Scientist: The target is a protein from Ignavibacteriota with a dinitrogenase iron-molybdenum cofactor biosynthesis domain, and the binder is an 85-residue minibinder.

Target sequence: MLNKKSKKIKSVKIISSGRIAIPAMGKTLDAFVSDSLGRAPFIIIYDVETQKFESCENPGFTLKDGSGLKVSEIILENKATILLTREIGTKAYSVLMKEHIDIHLLNSGGTVNSAIKKFLTDQQ

Starting binder: NSPYKKKILDVEFELLGETKDNFTFHMIIRDEKGELDLEVLISKSGKPLDIKDNSPPSTKLKVPPHIMEVPGIRVVMVTLAAQAQ

Predicted structure:
């Protein structure tokens, strides 16, 4: 008679919704993540629930000053709730933390898609 | 209360059985509003084949779209299946 205690049970925590902003060198998920937040030419917005994305041009790319504040406006106007970035300046950090954006620092480059997948997988 | 707010679900798996080609899992999904009681069928390669919702009609939590495509979910199911033998 088999012992039912031999059944295996495992629990995980899953992010089921969220809107991820990622600074990018292009308009698609295959683009590389930008090394810079405020000077990234594009911001990708990825919806965790629908798995669809959109891209925004970042006019702060050309600013001498205020690029951190401008990119923060773009992130907030596009209703992001999570930011994946390789770096963040003091002004952008202050604004986004006050607005309760979940900021995650990426250790390496790679594509937007690989950064998103790693982030969602590491939540275990 | 943005619809884009980060939400985290607790997901529990129990391997129910194995056929020649498939695995069947009990999958319970919980949040602050309640829980879903699901039965999930996957192929031996980890491909999702079917989801049956066994939850009461009054249940307010809905099956998240694309839940079976979440890498963490598939890794857990494959791991449990491998540990069964």
């Amino acid at each position: 008679m088999l012992n039912k205690k031999s059944k295996k049970i495992k629990s995980v925590k899953i992010i089921s919704s969220g809107r991820i902003a990622i600074p990018a060198m292009g308009k698609t998920l295959d683009a590389f993540v930008s090394d810079s937040l405020g000077r990234a030419p594009f911001i990708i917005i990825y919806d965790v629930e629908t798995q669809k994305f959109e891209s925004c041009e970042n006019p702060g790319f050309t600013l001498k000053d205020g690029s951190g504040l401008k990119v923060s406006e773009i992130i907030l106007e596009n209703k992001a709730t999570i930011l994946l970035t390789r770096e963040i300046g003091t002004k952008a950090y202050s604004v986004l933390m006050k607005e309760h954006i979940d900021i995650h620092l990426l250790n390496s480059g790679g594509t937007v898609n690989s950064a998103i997948k790693k982030f969602l997988t590491d939540q275990q | 209360n943005s619809p884009y707010k980060k939400k985290i679900l607790d997901v529990e798996f129990e391997l129910l059985g194995e056929t020649k080609d498939n695995f069947t899992f009990h999958m319970i999904i919980r949040d602050e509003k309640g829980e879903l009681d699901l039965e999930v069928l996957i192929s031996k390669s980890g491909k999702p084949l079917d989801i049956k919702d066994n939850s009461p009609p009054s249940t307010k939590l809905k099956v998240p779209p694309h839940i079976m495509e979440v890498p963490g979910i598939r890794v857990v199911m494959v791991t449990l299946a491998a540990q069964a033998q």

Where is the site?

Colleague: It centers on the target's strand from Lys10 to Ser17, with nearby loops and the helix bearing Leu120 and Thr121. The binder's first strand pairs with that strand, and its first helix lies alongside. The structures are modeled, so every effect on binding is a prediction.

Scientist: What do the binder edits F13D and I73E do in the first round?

Colleague: The design ranks far lower. The binder's Phe13 pairs backbones with target Lys10, and its helical Ile73 rests on target Ile14. The variant cannot be placed reliably, but burying acids where hydrophobic side chains sat is plausibly costly.

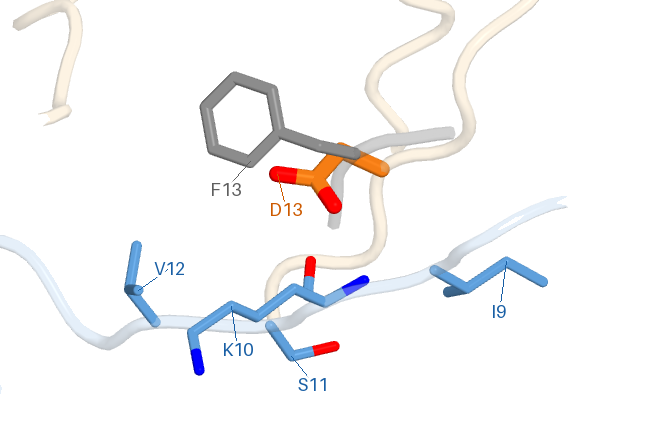
F13D overlaid on the earlier pose near target Lys10 and Val12, with the old side chain gray, the new orange and target residues blue. Only one of the repeated predictions is pictured each time, with dashes for its possible hydrogen bonds; only those that persist from model to model count as bonds in the text.

Scientist: And V11M, F13S and V76R?

Colleague: They are expected to hurt. Binder Val11 pairs with target Val12 and touches Ile14, while the helix's Val76 meets target Lys10 and Val12. The new pose is uncertain. Serine removes hydrophobic bulk, and arginine may repel that lysine.

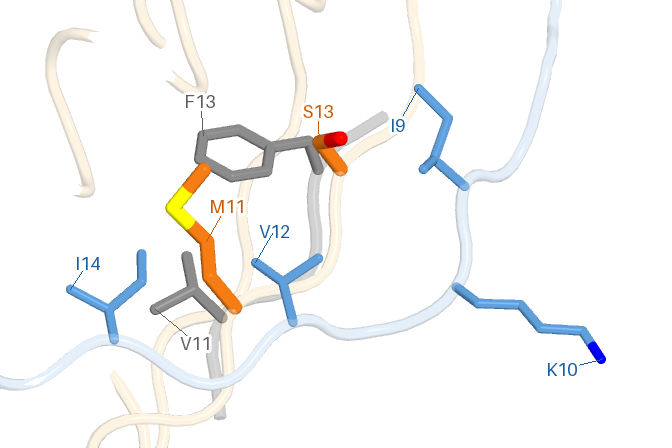
V11M and F13S beside target Lys10, Val12 and Ile14.

Scientist: What about K5N with P71N?

Colleague: Predicted affinity falls sharply, and no dependable pose emerges. In the incumbent, the loop's Lys5 hydrogen-bonds through its backbone to target Ser17, and the helix's Pro71 grazes target Thr121. These light contacts don't explain the loss.

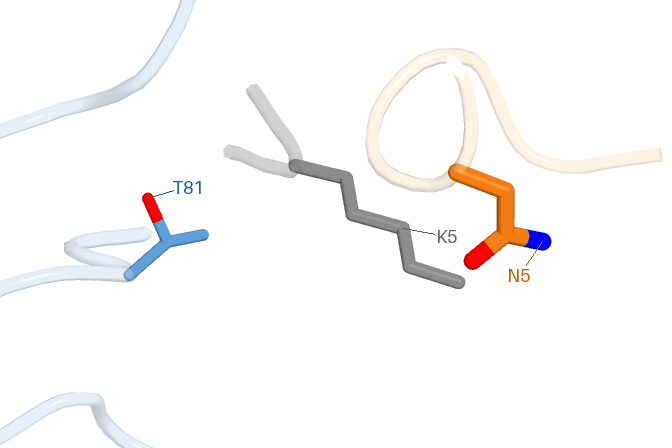
K5N overlaid on the earlier pose near target Thr81.

Scientist: How do K7G and I8K fare?

Colleague: They rank far lower. Binder Lys7 pairs with target Ser16 and Ser17, and Ile8 lies against target Lys13. The binding mode becomes unclear. Flexible glycine may loosen the strand, and the new lysine could face a like charge.

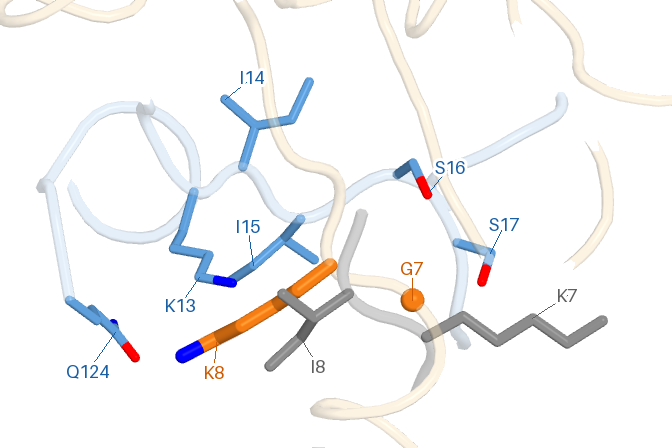
K7G and I8K near target Lys13, Ser16 and Ser17.

Scientist: Then Y4F, G72A and I73L?

Colleague: Predicted affinity falls. The loop's Tyr4 leans on target Arg19 and Lys79, with a backbone hydrogen bond to Thr81. In the helix, Gly72 brushes target Gln124 and Ile73 meets Ile14. The edits are mild, and without a trustworthy pose the cause stays open.

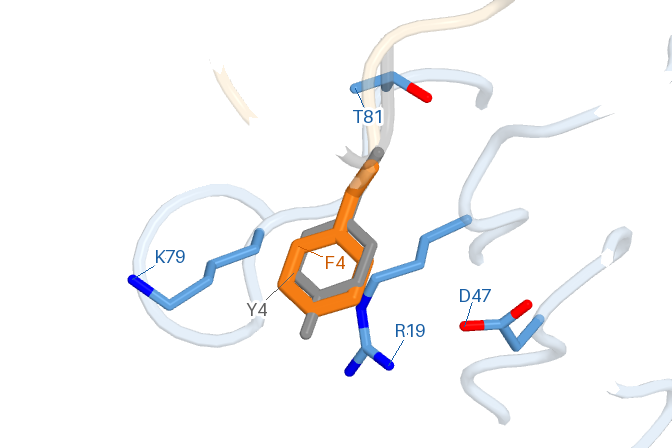
Y4F beside target Arg19, Lys79 and Thr81.

Scientist: What happens with E12Q and L80E?

Colleague: They are expected to hurt badly. The strand's Glu12 only skims target Lys10 and Ser11, while the helix's Leu80 rests against that lysine. An acid might seem a good partner there, but leucine may suit the lysine's hydrocarbon stem better. The variant's placement is too uncertain to tell.

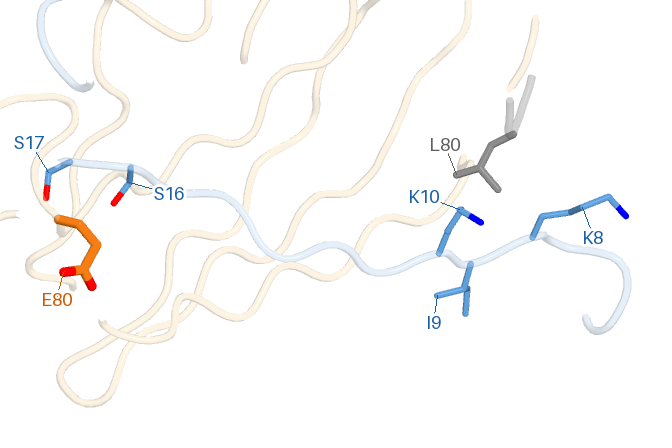
L80E overlaid on the earlier pose near target Ile9 and Lys10.

Scientist: And L15K with L80P?

Colleague: This pair ranks far lower, with no settled pose. The strand's Leu15 hardly reaches target Lys7. Leu80 is again replaced beside target Lys10, now by proline, which lacks a backbone hydrogen-bond donor and could disrupt the helix.

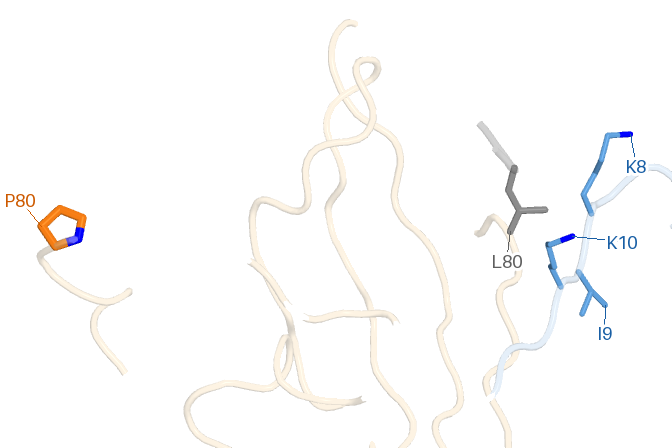
L80P overlaid on the earlier pose near target Lys8, Ile9 and Lys10.

Scientist: What do K7R and F13V do?

Colleague: Predicted affinity rises, making this the new incumbent. Binder Arg7 keeps the pairing with target Ser16 and Ser17 and adds backbone hydrogen bonds to them, while Val13 still pairs with target Lys10. Binder Leu9 gains side-chain contact with target Ile14, and Thr79 replaces Val76 against Lys10. The strand may sit better, though neither edit can be credited alone.

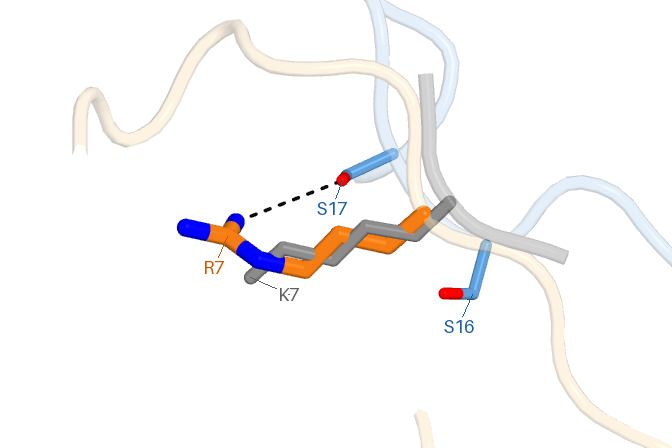
K7R beside target Ser16 and Ser17.

Scientist: How about K6N and P71H?

Colleague: Predicted affinity falls steeply. The loop's Lys6 forms a salt bridge with target Asp102 and lies along Ile15 and Ile82, while binder Pro71 now touches target Leu120. No reliable pose results, but the shorter, neutral asparagine cannot keep that salt bridge.

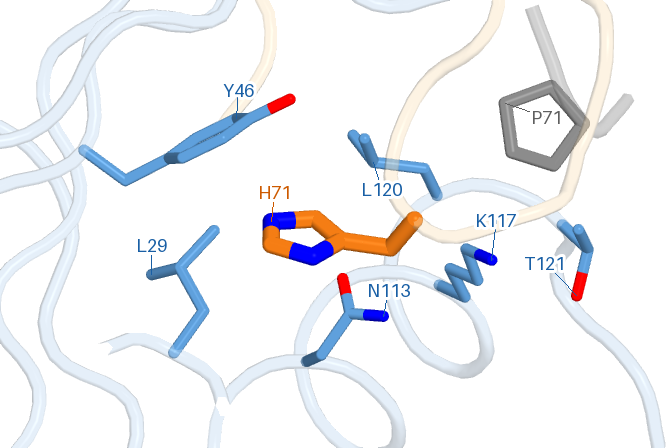
P71H overlaid on the earlier pose near target Leu120 and Thr121.

Scientist: And Y4E with V70L?

Colleague: The design ranks far lower and its placement is doubtful. Glutamate could complement target Arg19 and Lys79, but gives up the binder's ring beside them. The helix's Val70 sits against target Ile14, where a larger leucine may fit less well.

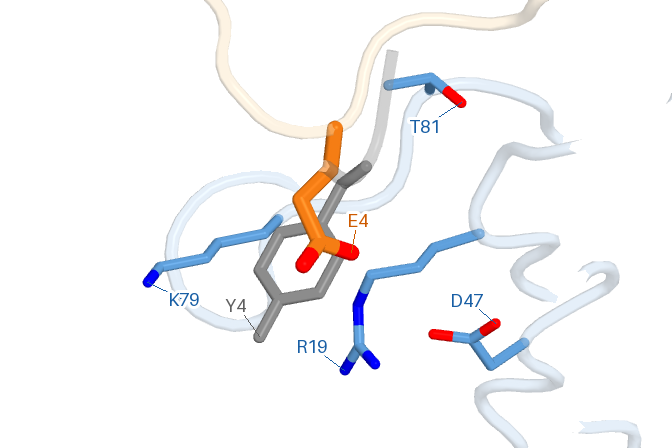
Y4E beside target Arg19, Lys79 and Thr81.

Scientist: What of I73V and A84P?

Colleague: They are expected to hurt considerably, leaving the pose unresolved. Valine shortens the binder side chain that reaches target Ile14. Binder Ala84 has no lasting contact with the target, so any harm from proline probably acts through the helix.

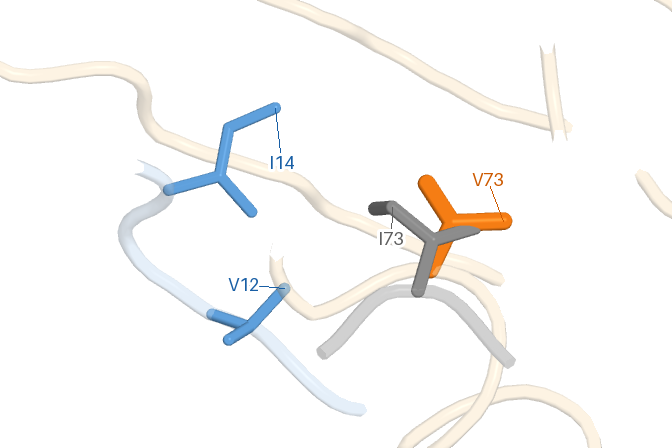
I73V overlaid on the earlier pose near target Val12 and Ile14.

Scientist: What about R7Y, E12A and G72S?

Colleague: Predicted affinity falls a long way. Binder Arg7 bonds to target Ser16 and Ser17, Glu12 touches target Ile9, and Gly72 skims target Val12, Leu120 and Thr121. Tyrosine could keep the backbone bonds in principle, and with no credible pose the loss is unexplained.

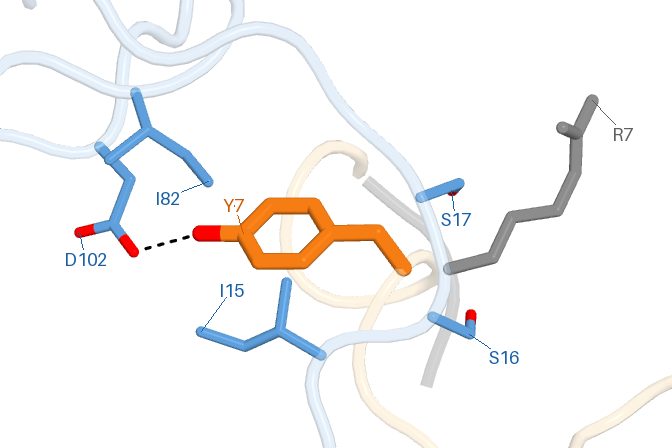
R7Y near target Ser16, Ser17 and Asp102.

Scientist: And E12A with V70P and Q83S?

Colleague: That ranks far lower, without a clear binding mode. Alanine trims the binder side chain beside target Ile9, and the helix's Gln83 only brushes target Lys8 and Lys10. Proline in place of Val70 may distort the helix where it meets target Ile14.

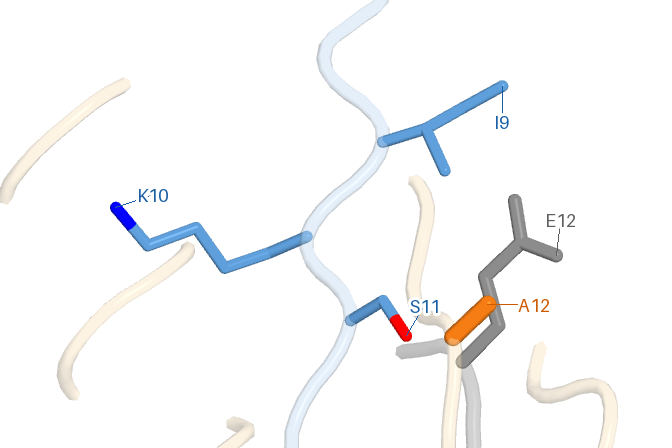
E12A beside target Ile9, Lys10 and Ser11.

Scientist: How do Y4H, E14Q and P71I fare?

Colleague: They rank far higher and are carried forward. The binder settles into a different position. Its Ile71 rests on target Ile14, whereas Pro71 touched Leu120, and its Leu9, Val11 and Ile73 lose their side-chain contact with Ile14. Binder His4 keeps target Arg19 but loses Lys79 and Thr81, and the strand's Gln14 meets target Lys8 instead of Ile9.

Binder Val11 and Val13 also close against target Val12 and Lys10, and binder His66 gains a hydrogen bond to the backbone of target Val48. Isoleucine plausibly suits both the helix and the hydrophobic patch, but its share cannot be separated out.

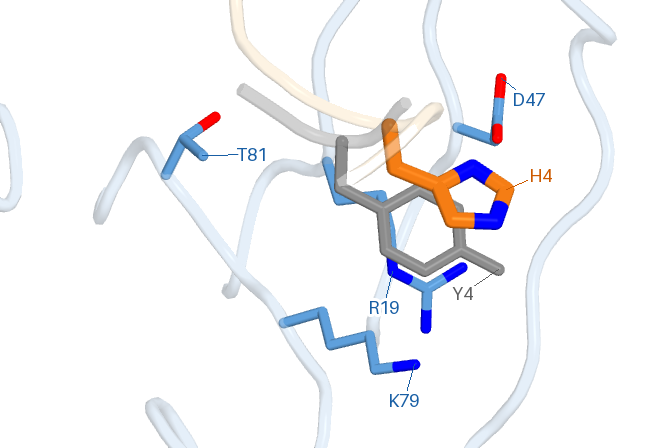
Y4H beside target Arg19, Lys79 and Thr81.

Scientist: Then V70L, I71Q and R74Y?

Colleague: Predicted affinity falls sharply. The binder moves again, and its Leu70 keeps target Ile14 but loses Leu120 and Thr121. Polar Gln71 leaves Ile14 and only grazes target Lys117 and Thr121. The helix's Arg74 had hydrogen-bonded to the backbones of target Lys13 and Asp122, whereas Tyr74 holds no stable contact. Binder His66 loses its bond to Val48. A few contacts appear along the binder's strand and loop, but apparently cannot offset the loosened helix.

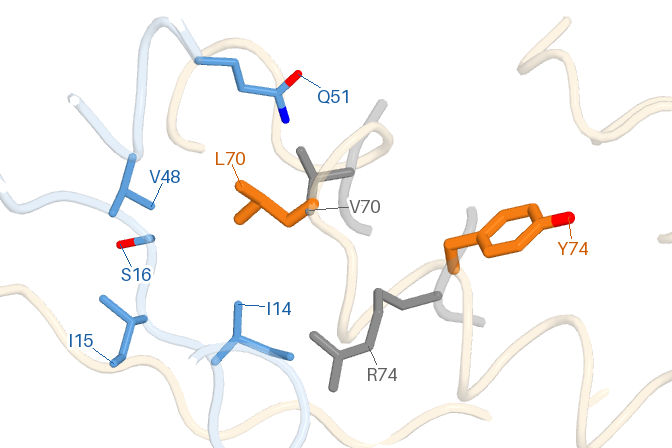
R74Y and V70L near target Ile14, Ser16 and Val48, with the old binder overlaid on the new pose.

Scientist: What do L15A and H66Y do?

Colleague: They are expected to hurt a great deal. Binder Leu15 had no consistent partner, and alanine just brushes target Ser6. In the helix, His66 hydrogen-bonds to target Gln51 and the Val48 backbone. Tyrosine trades those bonds for one to target Tyr46 and a contact with Leu120. The smaller ring may fit this polar spot better, though losing Leu15 could also affect the binder's fold.

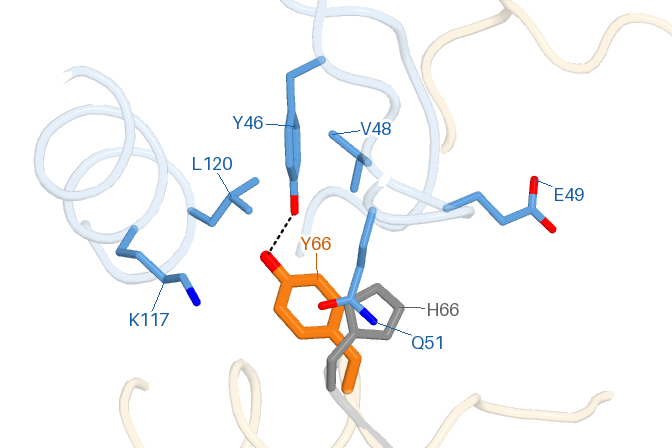
H66Y among target Tyr46, Val48, Gln51 and Leu120.

Scientist: And V13F with P64K?

Colleague: The design ranks higher and becomes the incumbent. The restored Phe13 keeps the backbone pairing and spreads across target Lys10, Ser11 and Val12, where valine's side chain met only Lys10. Binder Lys64, in a loop, reaches target Glu49, which proline did not. Binder Gln14 gains target Ile9, while Val78 loses Lys10. Broader coverage and complementary charge could both contribute, and this hints that valine was not the source of the earlier gain.

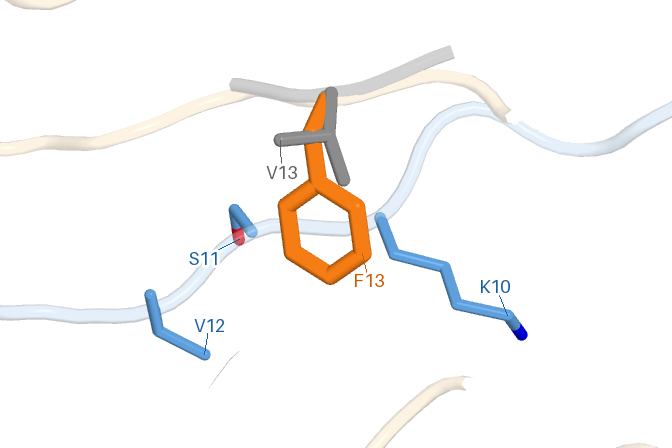
V13F beside target Lys10, Ser11 and Val12.

Scientist: What about L9W, D10Y and V11T?

Colleague: Predicted affinity falls heavily. The strand's backbone pairing survives, and Trp9 even adds a hydrogen bond to target Ser16. But Tyr10 merely leans on target Lys13, where Asp10 formed a salt bridge, and the more polar Thr11 loses side-chain contact with target Val12. Backbone pairing alone seems insufficient.

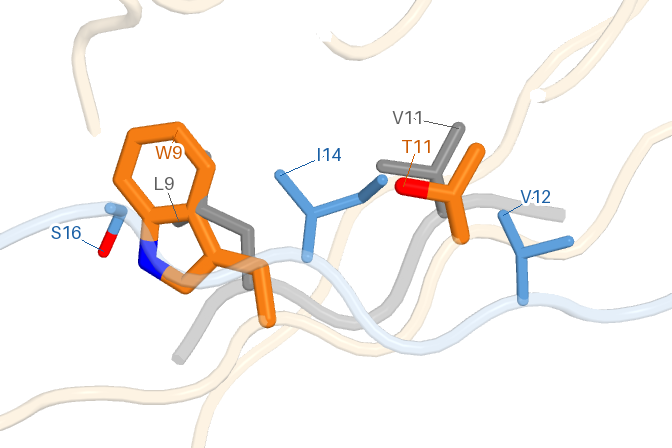
L9W and V11T beside target Val12, Ile14 and Ser16.

Scientist: And R7S with R74L?

Colleague: They are expected to hurt. Binder Ser7 retains the backbone bonds and swaps a close contact with target Ser17 for a hydrogen bond. Leu74 still touches target Ile14, Thr121, Asp122 and Gln123, but loses Val12 and cannot make arginine's bonds to the Lys13 and Asp122 backbones. Binder Val70 also loses target Leu120. The missing polar anchor is a likely cause, though not an isolated one.

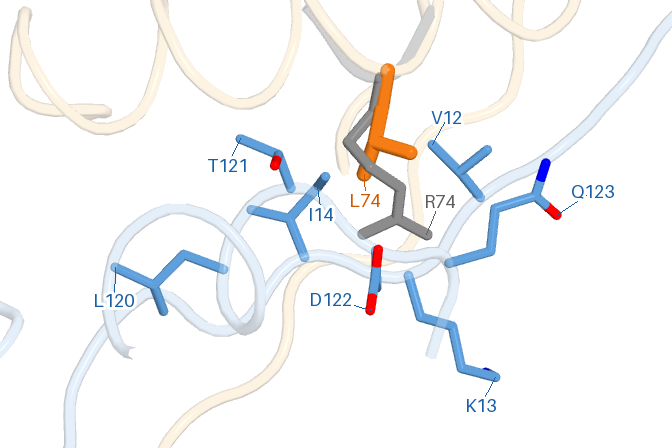
R74L among target Lys13, Ile14, Thr121 and Asp122.

Scientist: Which design is best overall?

Colleague: The one carrying Y4H, K7R, E14Q, P64K and P71I, with Phe13 back as it began. It ranks far higher than the start, and its interface is predicted with confidence.

Final binder: NSPHKKRILDVEFQLLGETKDNFTFHMIIRDEKGELDLEVLISKSGKPLDIKDNSPPSTKLKVKPHIMEVIGIRVVMVTLAAQAQ

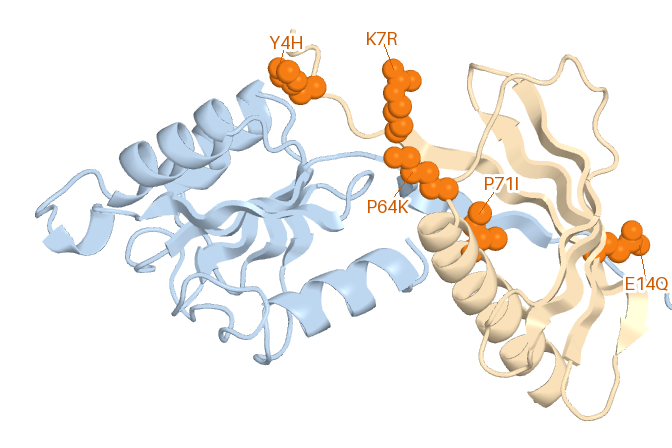
The whole final complex, with the target pale blue, the binder pale orange and side chains that differ from the start as orange spheres.

Scientist: So what does this target want from a binder?

Colleague: The predictions favor a strand that pairs with the target's backbone through binder Arg7, Leu9, Val11 and Phe13, with hydrophobic side chains at 11 and 13 covering target Val12. They also favor complementary charges: binder Lys6 for target Asp102, Asp10 for Lys13 and perhaps Lys64 near Glu49.

On the helix, they favor branched hydrophobic residues, with Val70 and Ile71 against target Ile14 and Ile73 against Thr121. Hydrogen-bond donors flank these: binder His66 for target Gln51 and the Val48 backbone, and Arg74 for the Lys13 and Asp122 backbones.

They argue against making those hydrophobic positions polar, removing the salt bridges or donors, and introducing glycine into the strand or proline into the helix. Since every round combines edits, each single-position preference remains an inference.